A largely hydrophobic, helical surface with charged residues mixed in asks a binder to cover nonpolar side chains while accommodating polar groups. That was the problem posed by this site on an HTH domain-containing protein. The starting design was a 64-residue minibinder that met it with two helices. All structures and binding effects here were computed rather than measured, and may be mistaken.

Target sequence: MPKRYFERLQTIDYLIRIKGTGKPAHLAKRLRISERTLFEFLKMMKELGAPIAYDRYKESYYYSEKGGFNIRFVKNLTLALIALQGMFTNISFLLP

Starting binder: PESKLDRLLRDLLQTAAEYMRELREGARTLSREEFEALADRAARRIPRMIREVRAQMERDARAQ

Every substitution was made in the binder and judged against the running best, initially the starting design.

## Met20 to alanine

Alanine in place of Met20 was predicted to be very harmful. Methionine had rested against the target's Met87 and Phe88, which a methyl group probably could not cover. The variant could not be placed reliably.

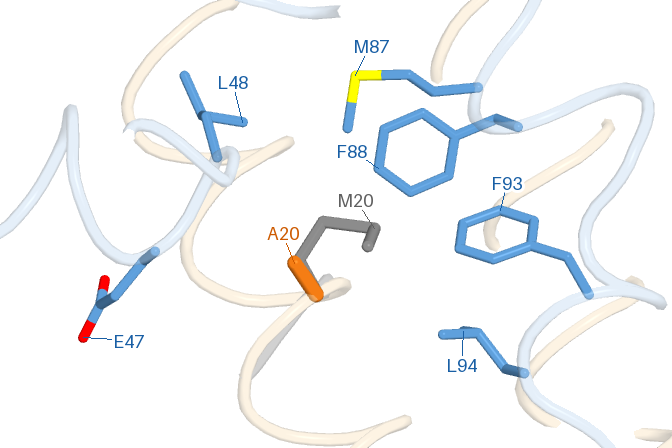
Alanine (orange) in place of Met20 (gray), overlaid on the earlier pose, with target Met87 and Phe88 in blue. The close-ups each come from a single predicted structure, whose polar contacts are dashed; the text goes by what most predictions agree on, which may be fewer bonds.

## Asp6 to glutamate

With glutamate in place of Asp6, the design was predicted to bind far worse. Aspartate had contacted target Arg4 and Tyr5; glutamate's position was uncertain. Since the charge was unchanged, the extra length may have been responsible.

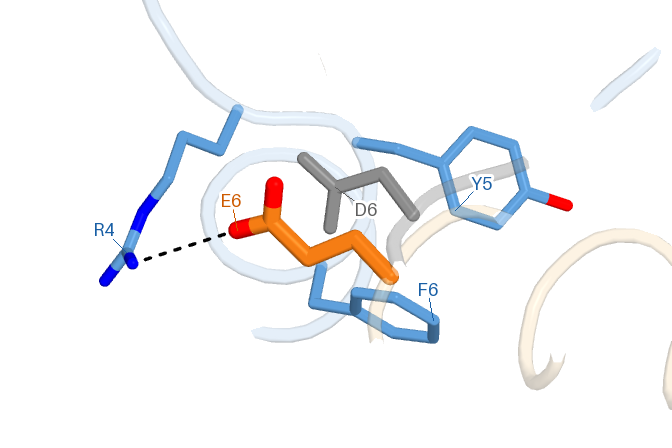
Glutamate in place of Asp6, with target Arg4 and Tyr5.

## Ile46 to proline

Proline in place of Ile46 came out far behind in the prediction. Isoleucine had leaned on target Phe88, and no dependable arrangement emerged without it. Proline may have both spoiled that fit and distorted the second helix.

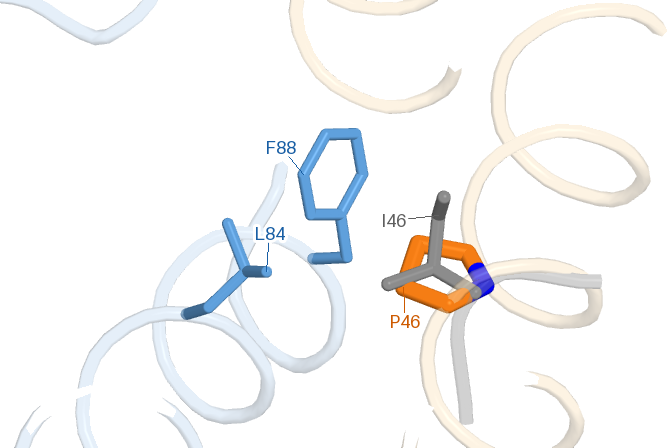
Proline in place of Ile46, overlaid on the earlier pose, with target Leu84 and Phe88.

## Ala39 to leucine

Leucine in place of Ala39 was computed to be highly unfavorable. Alanine had sat against target Ile91, perhaps with no room for a larger side chain. The variant's own contacts were unresolved.

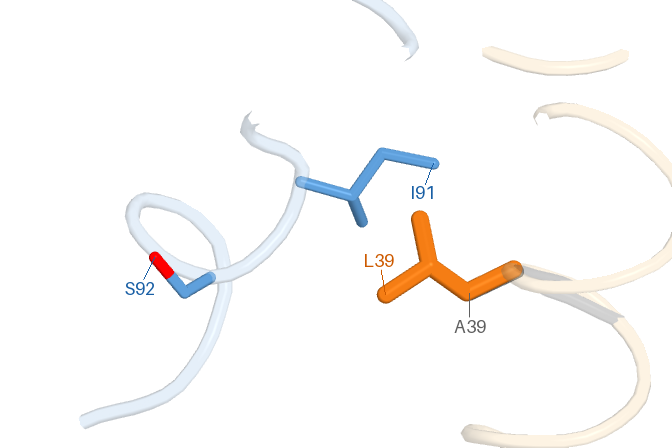
Leucine in place of Ala39, overlaid on the earlier pose, with target Ile91 and Ser92.

## Ile46 to leucine

Putting leucine in place of Ile46 was predicted to be strongly deleterious, and left the complex poorly defined. These residues are isomers, so the contact with target Phe88 seemed to depend on shape as well as hydrophobicity.

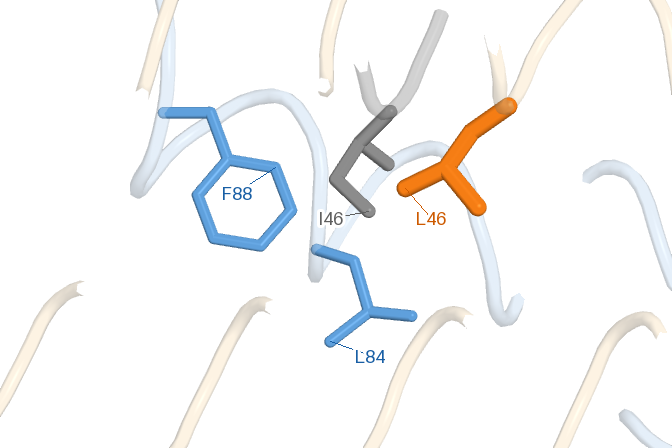
Leucine in place of Ile46, with target Leu84 and Phe88.

## Met20 to isoleucine

The variant with isoleucine in place of Met20 was predicted to bind much worse, and its placement was doubtful. Like alanine, isoleucine is shorter than methionine, suggesting that target Met87 and Phe88 called for a long, flexible chain.

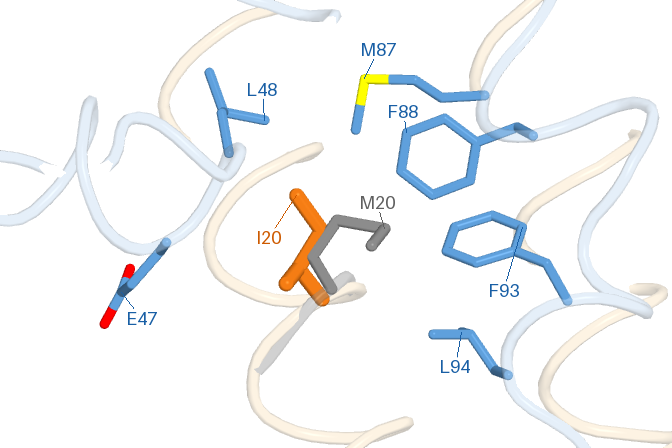
Isoleucine in place of Met20, overlaid on the earlier pose, with target Met87 and Phe88.

## Ala39 to proline

Proline in place of Ala39 was predicted to be severely harmful. Whether the contact with target Ile91 survived was unclear. Proline is bulkier than alanine and lacks the amide hydrogen that a helix uses, either of which could have mattered.

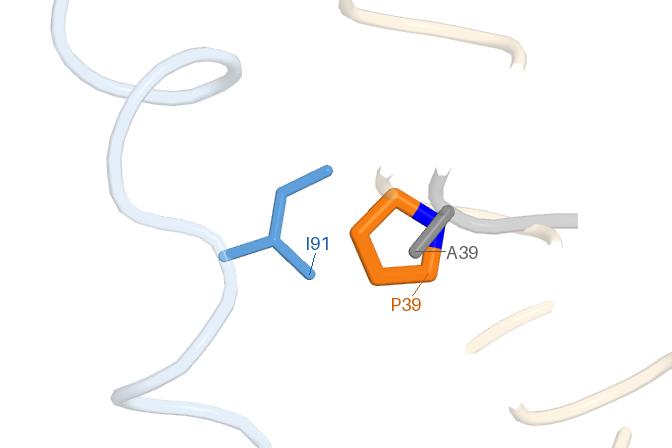
Proline in place of Ala39, overlaid on the earlier pose, with target Ile91.

## Arg24 to methionine

In the prediction, methionine in place of Arg24 came out far behind, without a trustworthy binding mode. Arginine had hydrogen-bonded to the backbone of target Glu47. Methionine's side chain cannot donate that bond, a plausible reason for the loss.

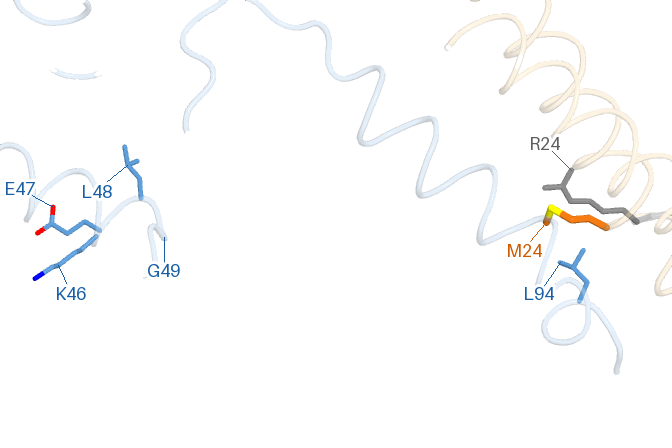
Methionine in place of Arg24, with target Glu47 and Gly49.

## Tyr19 to methionine

Methionine in place of Tyr19 was predicted to be beneficial, and this variant became the running best. Tyrosine had pressed against target Phe88, which methionine only grazed, so the local contacts did not explain the gain. Elsewhere, binder Asp6 acquired a hydrogen bond to the backbone of target Lys3, which may have contributed.

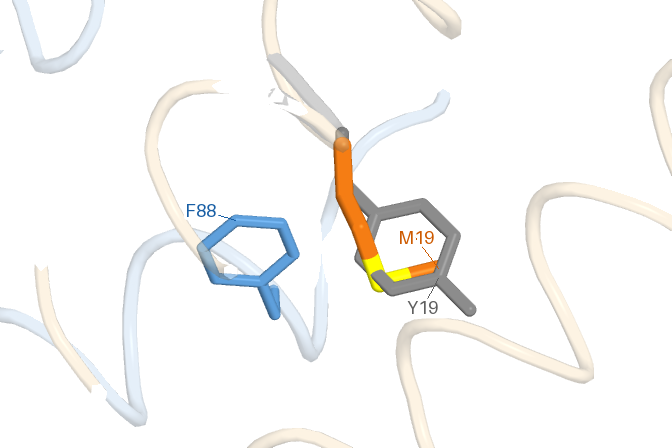
Methionine in place of Tyr19, with target Phe88.

## Asp6 to tyrosine

Tyrosine in place of Asp6 was computed to be very unfavorable. In the running best, aspartate had touched the target's Pro2 and Tyr5 and hydrogen-bonded to its backbone at Lys3 and Arg4. Tyrosine, like glutamate, left the complex unsettled, suggesting a need for a short polar side chain.

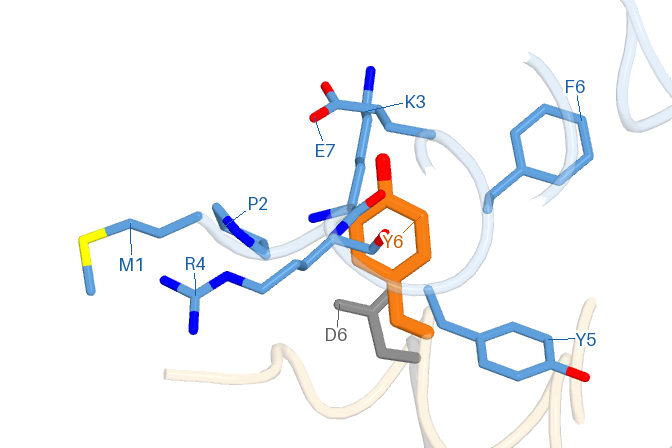
Tyrosine in place of Asp6, overlaid on the earlier pose, with target Pro2, Lys3, Arg4 and Tyr5.

## Leu9 to serine

With serine in place of the binder's Leu9, predicted binding was far worse. Leucine had nestled among target Tyr5, Phe6 and Leu77. Serine could not be located with confidence, but was probably too small and polar for those neighbors.

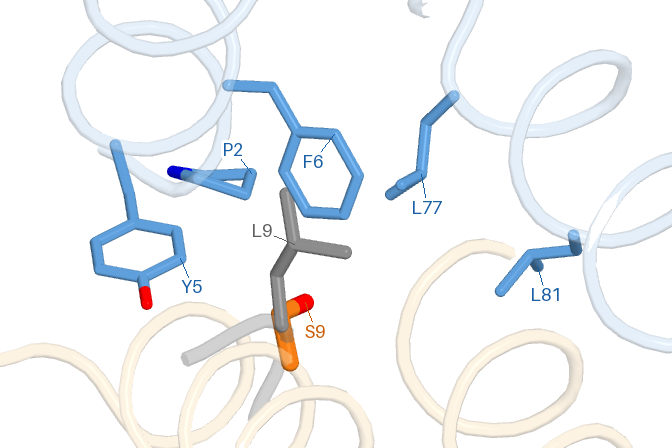
Serine in place of binder Leu9, with target Tyr5, Phe6 and Leu77.

## Leu13 to lysine

Lysine in place of Leu13 was predicted to be highly deleterious, and gave no convincing complex. Leucine had met target Tyr5, Met44 and Phe73, a largely nonpolar setting where burying a charge would likely be costly.

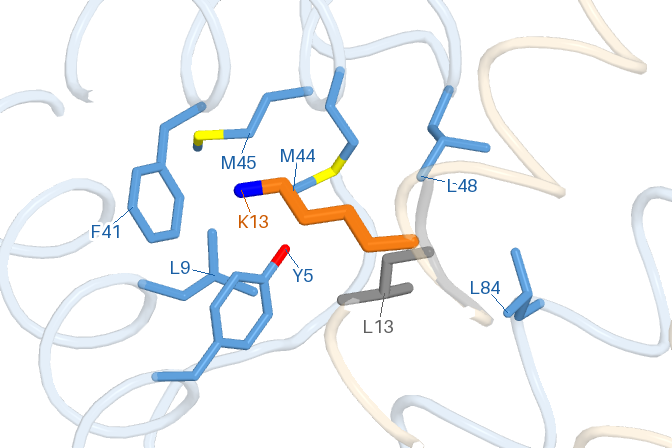
Lysine in place of Leu13, overlaid on the earlier pose, with target Tyr5 and Met44.

## Leu13 to tryptophan

Tryptophan in place of Leu13 also came out far behind in the prediction, with uncertain contacts. Although hydrophobic, its double ring may have overfilled the space leucine occupied beside target Tyr5, Met44 and Phe73.

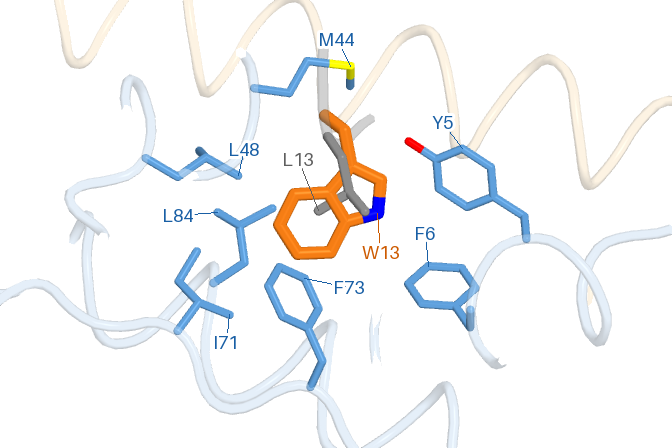
Tryptophan in place of Leu13, with target Tyr5, Met44 and Phe73.

## Ala43 to arginine

Arginine in place of Ala43 was predicted to be helpful and joined Met19 in the running best. Alanine had skimmed target Phe88; arginine brushed both Phe88 and Ile91. Binder Ala27 gained a contact with target Leu94, while binder Asp6 lost its bond to target Lys3. These shifts offered no clear explanation.

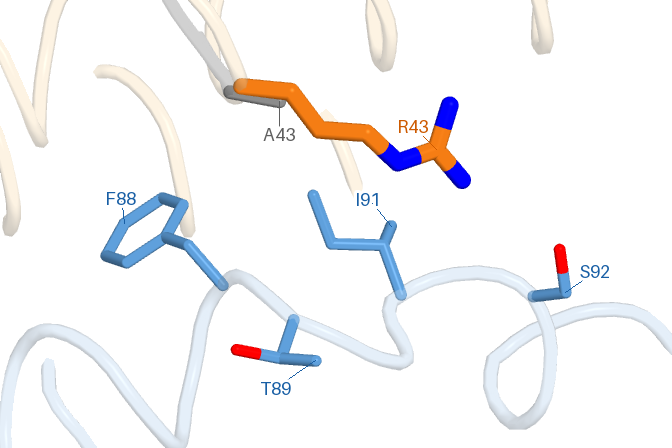
Arginine in place of Ala43, with target Phe88 and Ile91.

## Leu13 to phenylalanine

Phenylalanine in place of Leu13 came out ahead in the prediction and was carried forward. Leucine had by then contacted target Tyr5 and Met44; phenylalanine kept both and added the target's Leu9 and Leu84, although the binder's Leu9 lost touch with target Phe6. A single ring apparently filled the space without lysine's charge or tryptophan's bulk.

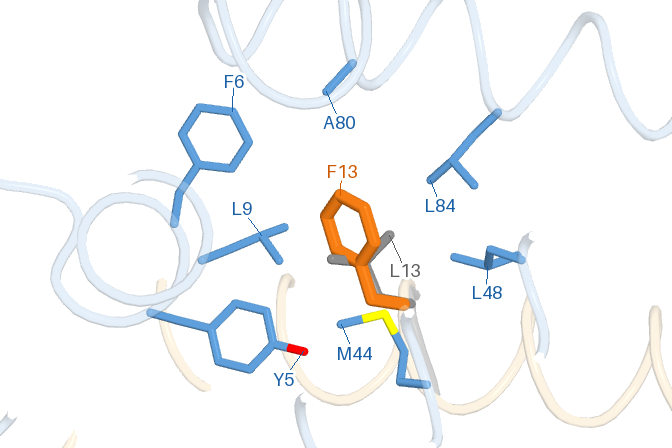
Phenylalanine in place of Leu13, with target Tyr5, Leu9, Met44 and Leu84.

## Arg10 to leucine

Leucine in place of Arg10 was predicted to be very harmful. Both residues contacted target Tyr5, but binder Asp6 lost its packing and backbone hydrogen bond with that tyrosine, and binder Phe13 parted from target Leu9. The cost seemed to lie in these neighboring contacts.

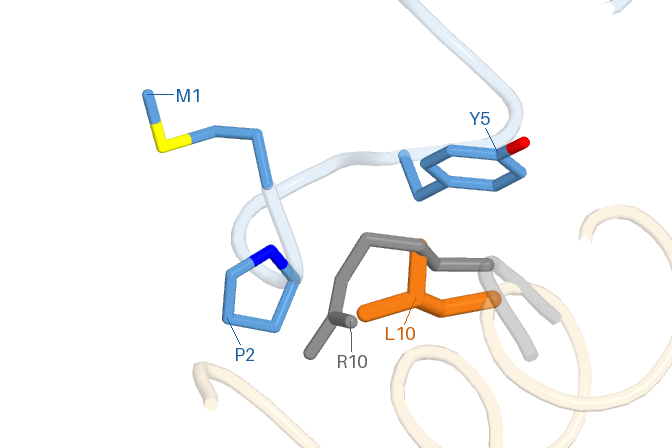
Leucine in place of Arg10, with target Pro2 and Tyr5.

## Ala16 to methionine

Methionine in place of Ala16 was computed to be strongly unfavorable. It kept alanine's contact with target Phe88 and added Leu84, but binder Leu12, Met20 and Leu23 lost target Leu84, Met87 and Phe88, respectively. The larger side chain may have wedged the surfaces apart.

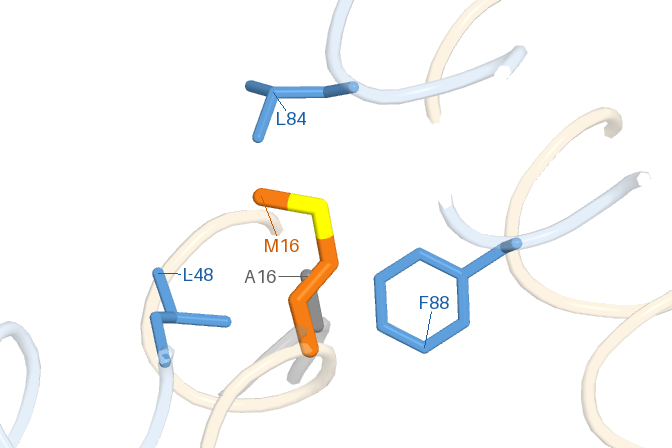
Methionine in place of Ala16, with target Leu84 and Phe88.

## Met57 to lysine

Lysine in place of Met57 was predicted to be roughly neutral and was not kept. Both lay against target Leu77, presumably because lysine's hydrocarbon stem could stand in for methionine.

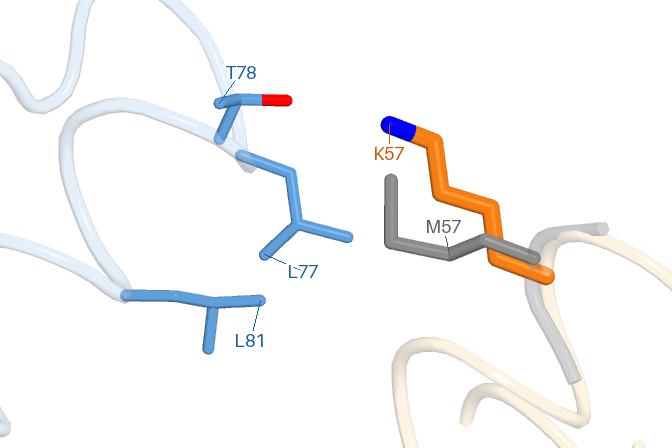
Lysine in place of Met57, with target Leu77 and Leu81.

## The final design and what the target favored

The overall best carried Phe13, Met19 and Arg43. It was predicted to bind far better than the start, with a confidently modelled interface.

Final binder: PESKLDRLLRDLFQTAAEMMRELREGARTLSREEFEALADRARRRIPRMIREVRAQMERDARAQ

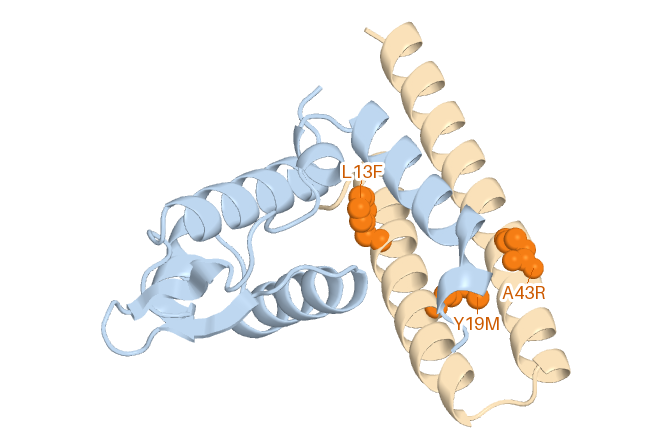
The final complex, with the target pale blue, the binder pale orange and the substituted side chains as orange spheres.

The predictions favored a closely fitted hydrophobic face. Around target Tyr5, that meant leucine at binder position 9 and phenylalanine at 13. Around target Phe88 and Ile91, it meant methionine at binder position 20, isoleucine at 46 and small alanines at 16 and 39. Methionine at 19 and arginine at 43 were preferred for less evident reasons, while position 57 tolerated lysine.

They also favored keeping the binder's short Asp6 and long Arg24, both hydrogen-bonded to the target's backbone, along with Arg10. They disfavored proline at helical positions 39 and 46, a small polar residue at 9, lysine or tryptophan at 13, shorter chains at 20, and added bulk at 6, 16 or 39. Even leucine for isoleucine at 46 was disfavored, suggesting that this target needs the side chain's shape matched as well as its chemistry.